Q: The target is a transposase from Cyanophyceae, with this sequence: MGAGTKYNVRLTPEQREDLQRVARNGYQSAKMILHARILLMADRAHPEGNWTDLQIAQALSVHSNTVARIRKLFVTGGEERALNRKVRETPPVKPKIAGEKAQRLLELYASQPPKGKDYWSLSLLVSELKARGLVKSICRETVRKVLKEHGIVLSRRKISP

The starting design is an 84-residue minibinder: MSKKEELKELNKLFREYFRERIRESFKIKREREKAVKEYFEAIDKGDKELAQYYALEAGLLKRKRESLIKEFKKVNKEYLKLRQ

A: All structures and outcomes here are computed, not measured, with each effect judged by comparing predicted interfaces.

Q: What does N to A at position 76, in the binder's second helix, do?

A: Predicted binding is weaker than for the starting design. The binder's N76 rests against target I152 and hydrogen bonds to the backbone of V153. Alanine only grazes target G151 and I152, and the binder adopts a different pose. A methyl group cannot replace the amide's hydrogen bond, which probably helps position this helix. The start remains the working design.

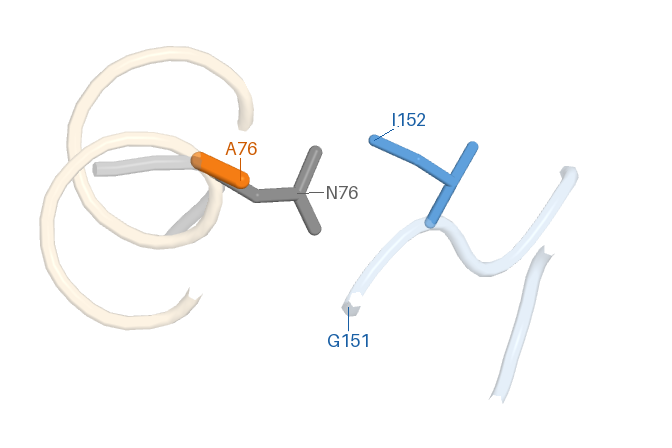
N to A at position 76, with the old side chain in gray, the new one in orange, and target G151 and I152 in blue. These views use one predicted model apiece and draw its polar contacts as dashes; only those that persist from model to model count as bonds in the text.

Q: How about R to P at position 83, near the end of that helix?

A: This candidate underperforms by a wide margin in silico. The binder's R83 lies against target Y119 and hydrogen bonds to the backbone of L154, whereas the proline version cannot be placed reliably on the target. Proline lacks arginine's reach and can disrupt a helix, and either could be responsible. R83 stays.

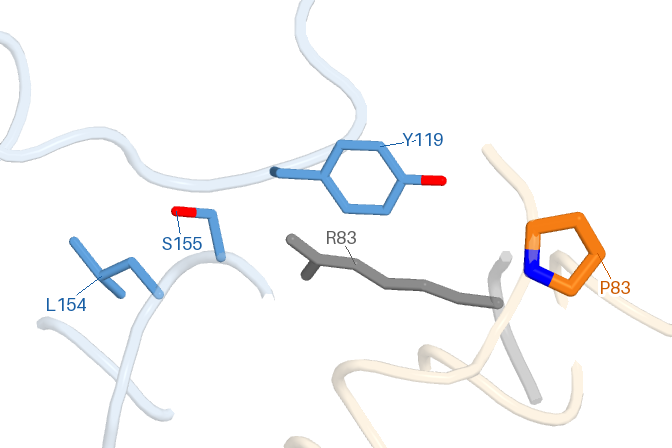
R to P at position 83, with target Y119, L154 and S155.

Q: And R to L at position 19, in the first helix?

A: Predicted binding is improved. Arginine only brushes target A110, while leucine settles against both E107 and A110. The pose shifts, and binder R23 gains a salt bridge to target E107. In exchange, binder L7, N11 and F18 lose their contacts with target Y119, D118 and I152, respectively. A compact nonpolar side chain seems to fit this target helix better. L19 joins the working design.

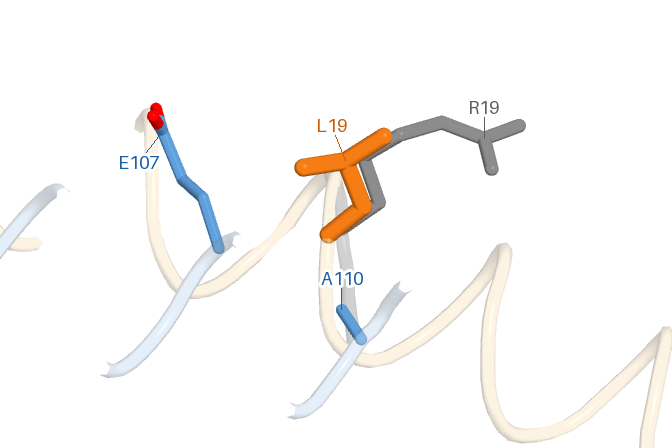
R to L at position 19, beside target E107 and A110.

Q: What happens with F to Q at position 26, further along the first helix?

A: Predicted binding is much weaker. The binder's F26 ring nestles among target A102, Q103, L106 and H150, and with glutamine no dependable binding arrangement emerges. A flexible polar amide is probably a poor replacement for that broad nonpolar surface. F26 is kept.

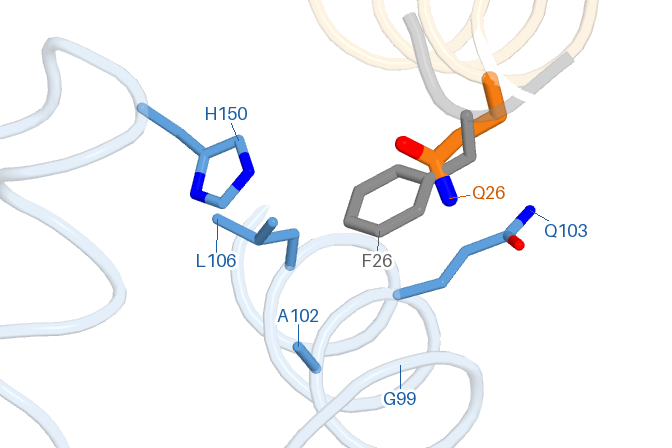
F to Q at position 26, with target A102, Q103, L106 and H150.

Q: How does R to V at position 15, also in the first helix, fare?

A: It is computed to be strongly unfavorable. In the working design, R15 stretches along target A110, S111, Q112 and P113. Valine makes only a glancing contact with A110, and the binder docks differently. The short, branched side chain apparently cannot reach the loop beyond the target's helix, so arginine stays.

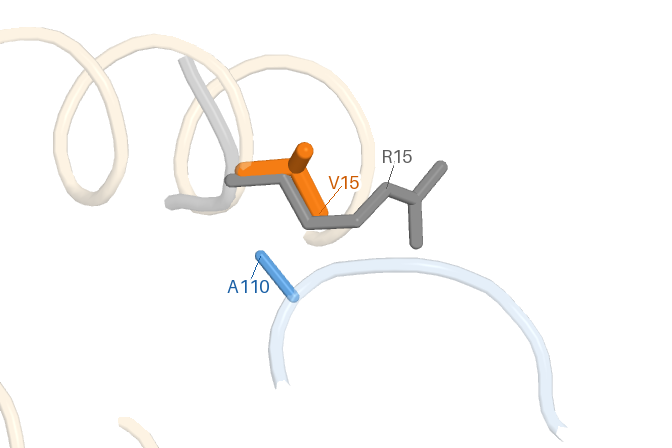
R to V at position 15, with target A110.

Q: What about Y to W at position 39, late in the first helix?

A: The candidate underperforms the working design in silico. The binder's Y39 has no consistent partner at this stage, while tryptophan meets target L40 and M41. In the shifted pose, binder K29 reaches target Q58, and binder R32 reaches target W51 and Q58. These added contacts do not explain the decline, and the substitution is dropped.

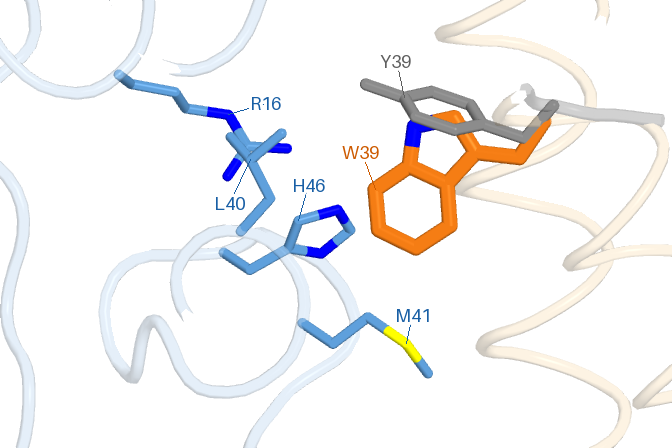
Y to W at position 39, with target R16, L40, M41 and H46.

Q: What comes of F to M at position 18, in the same helix?

A: Predicted binding is stronger. Phenylalanine leans on target Y109, whereas methionine contacts target I152, and binder F14 takes up the contact with Y109. Binder R15 also trades its packing against target S111 and Q112 for a hydrogen bond to the backbone of D118. Methionine's flexibility may let its neighbors settle more comfortably. M18 is carried forward.

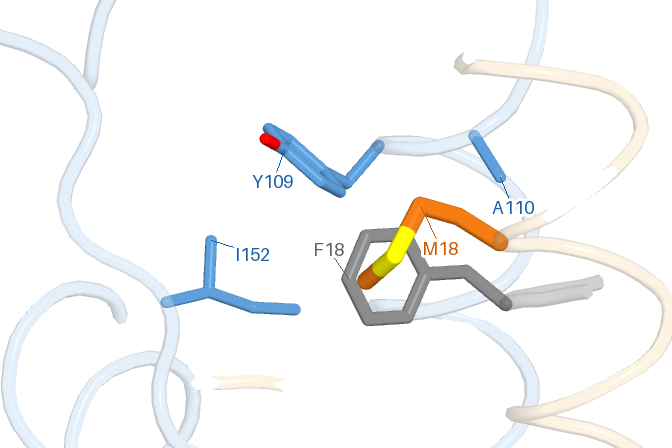
F to M at position 18, with target Y109, A110 and I152.

Q: And D to E at position 44, toward the end of the first helix?

A: Predicted binding is essentially unchanged. The binder's D44 forms a salt bridge with target R10, while the longer glutamate only skims target Q20. Binder F40 also loses contact with target L11 and T12. These losses cost little, which suggests that this patch contributes little. The working design keeps D44.

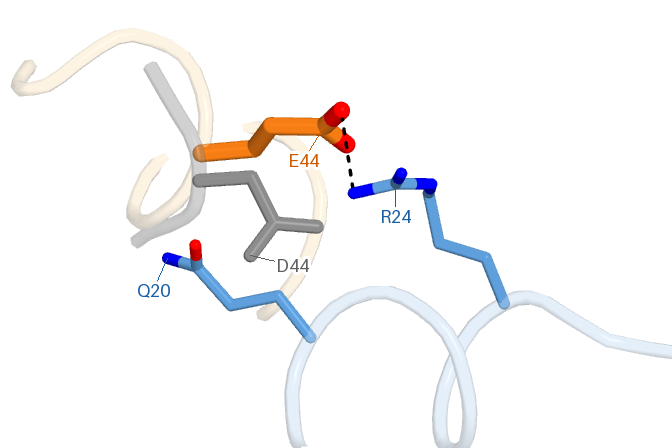
D to E at position 44, with target Q20 and R24.

Q: Back in the second helix, what does R to E at position 83 do?

A: Predicted binding is greatly reduced. Arginine's contacts with target Y119 and the L154 backbone vanish, and glutamate finds no lasting partner. As the pose shifts, binder F14 leaves target Y109, and binder R15 moves from target P113 and D118 to the backbone of Y109 and A110. Like proline, a glutamate side chain cannot donate a hydrogen bond to a backbone carbonyl, which may explain both results. R83 is retained.

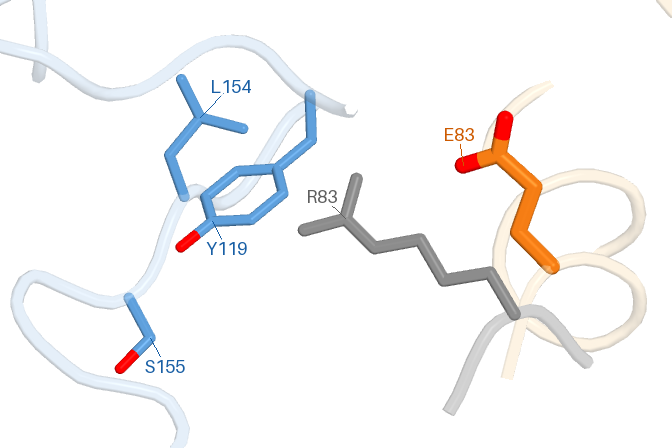
R to E at position 83, with target Y119, L154 and S155.

Q: How does R to W at position 15 compare with the working design?

A: It underperforms heavily in silico. Tryptophan covers target A110, S111, Q112 and P113, but lacks arginine's hydrogen bond to the D118 backbone. Broader packing apparently cannot make up for the loss of a flexible chain with a charged tip. The candidate is set aside.

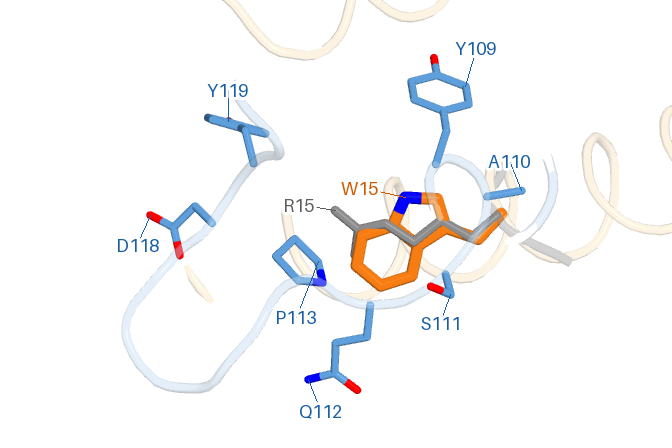
R to W at position 15, with target A110, S111, Q112, P113 and D118.

Q: And R to F at position 15?

A: This substitution is computed to be highly unfavorable as well. Phenylalanine touches target A110 but misses P113 and D118. The pose shifts, and farther away binder R32, Y39 and F40 lose contact with target E14, P13 and L11, respectively. Together with valine and tryptophan, this suggests that the site needs arginine's reach and polarity more than nonpolar bulk. R15 stays.

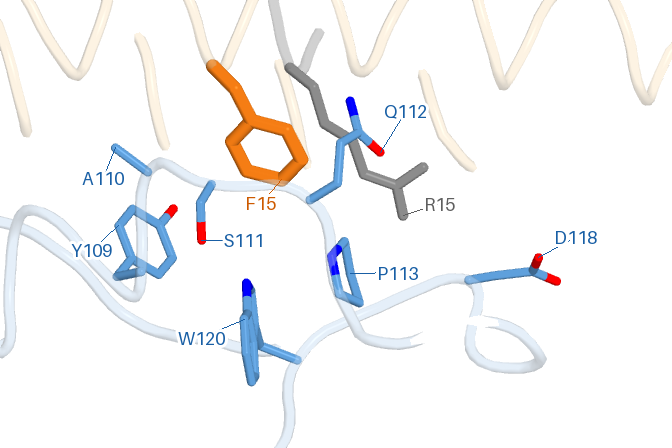
R to F at position 15, with target Y109, A110, P113 and D118.

Q: Next door, what is the effect of F to Y at position 14?

A: This candidate outperforms the working design in silico. Tyrosine preserves the ring's packing against target Y109 and adds a hydrogen bond to that residue. The hydroxyl is the only chemical difference, so the new bond is the likely source of the gain. Y14 is adopted.

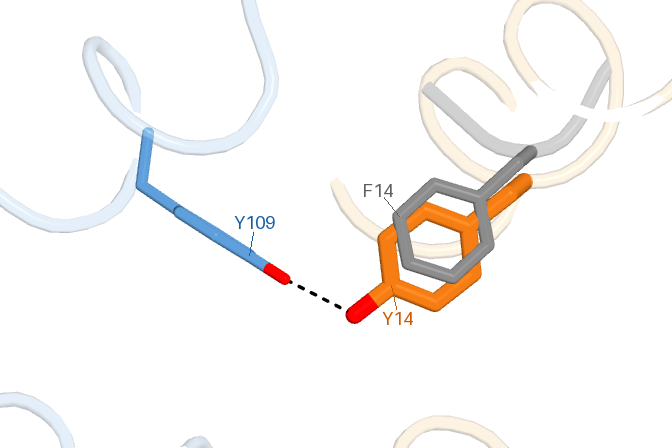
F to Y at position 14, beside target Y109.

Q: What about F to L at position 40, late in the first helix?

A: Predicted binding stays about the same. The binder's F40 lies across target R10, L11 and T12, while leucine makes no persistent contact. As with position 44, contacts with this part of the target appear dispensable. The working design keeps F40.

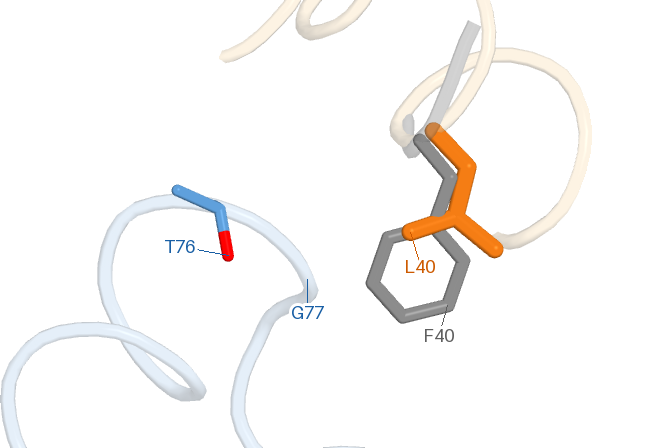
F to L at position 40, with target T76 and G77.

Q: How does F to L at position 26 turn out?

A: Predicted binding is sharply reduced. Leucine holds on to target Q103 but loses the ring's contacts with A102, L106 and H150. Binder V36 and F40 also come away from target T12. Being nonpolar is apparently not enough here: leucine, like glutamine, lacks a wide, flat ring to span the site. F26 remains.

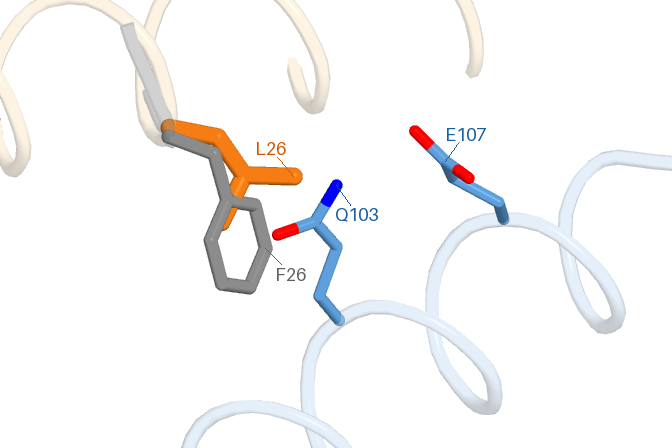
F to L at position 26, with target Q103 and E107.

Q: What does L to M at position 19 do?

A: It is computed to be roughly neutral. Methionine keeps leucine's contacts with target E107 and A110 and extends to S111, while binder V36 loses target T12. Either nonpolar side chain seems to cover this surface adequately, and L19 stays in place.

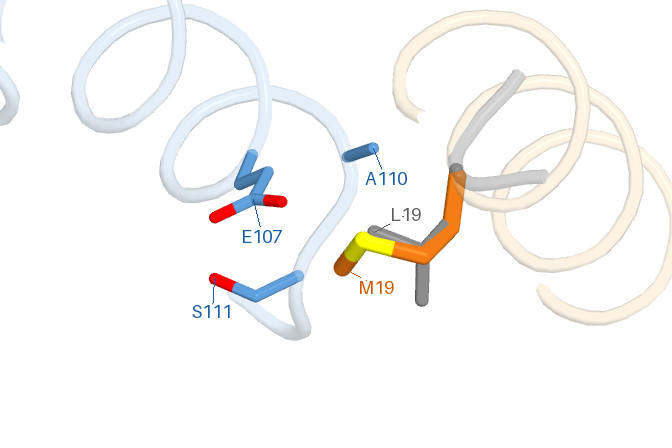
L to M at position 19, with target E107, A110 and S111.

Q: And F to Y at position 26?

A: The candidate performs about level with the working design in silico. Tyrosine sits among target A102, Q103, L106 and H150 as phenylalanine does, which supports the idea that the ring matters. It adds a hydrogen bond to H150 without clear benefit, perhaps because the hydroxyl must give up bonds to water. F26 is kept.

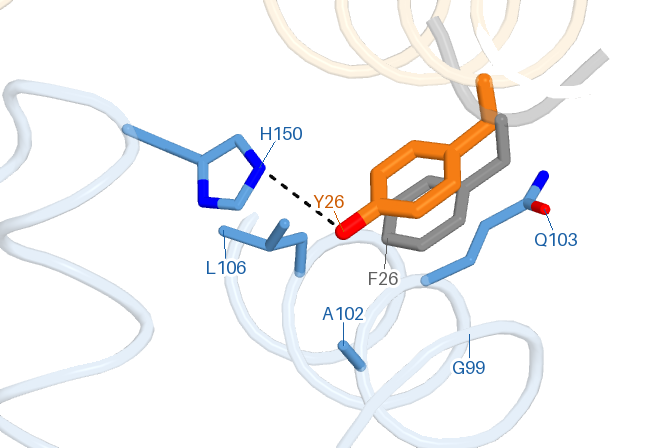
F to Y at position 26, with target A102, Q103, L106 and H150.

Q: What happens with I to A at position 43, near the end of the first helix?

A: Predicted binding is effectively unchanged. Both side chains contact target A45. With alanine, binder Y39 also rests against A45 and hydrogen bonds to its backbone, and binder R32 gains packing against target E14. Either these contacts offset the lost bulk or that bulk matters little. I43 stays.

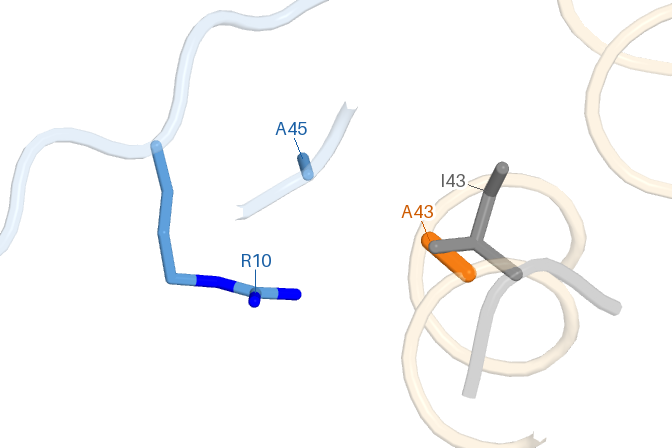
I to A at position 43, with target R10 and A45.

Q: Which design comes out best overall?

A: It is the one that combines R to L at position 19, F to M at position 18 and F to Y at position 14. Its predicted binding is much stronger than that of the starting design, and its interface is modelled with confidence.

Its sequence is: MSKKEELKELNKLYREYMLERIRESFKIKREREKAVKEYFEAIDKGDKELAQYYALEAGLLKRKRESLIKEFKKVNKEYLKLRQ

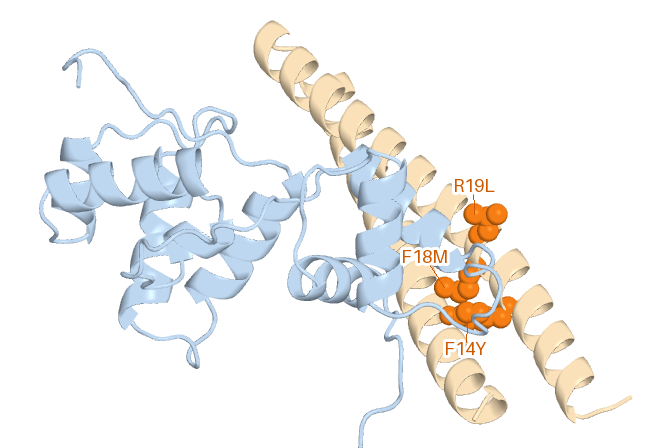
The final complex, with the target in pale blue, the binder in pale orange, and the side chains that differ from the start as orange spheres.

Q: So what does this target want from a binder?

A: The predictions favor a binder that engages the target from A102 to Y119 and from H150 to R156. On the binder's first helix, they favor an aromatic ring, F or Y, at position 26 and a nonpolar L or M at 19. They also favor a flexible methionine at 18, a tyrosine at 14 that hydrogen bonds to target Y109, and a long, charged arginine at 15. On the second helix, they favor N76 and R83, whose polar side chains bond to the target's backbone.

Binder positions 40, 43 and 44 tolerate the substitutions tried and seem to carry less of the interface. The predictions argue against Q or L at 26, V, F or W at 15, A at 76, P or E at 83, and W at 39, even where the new side chain touches more of the target.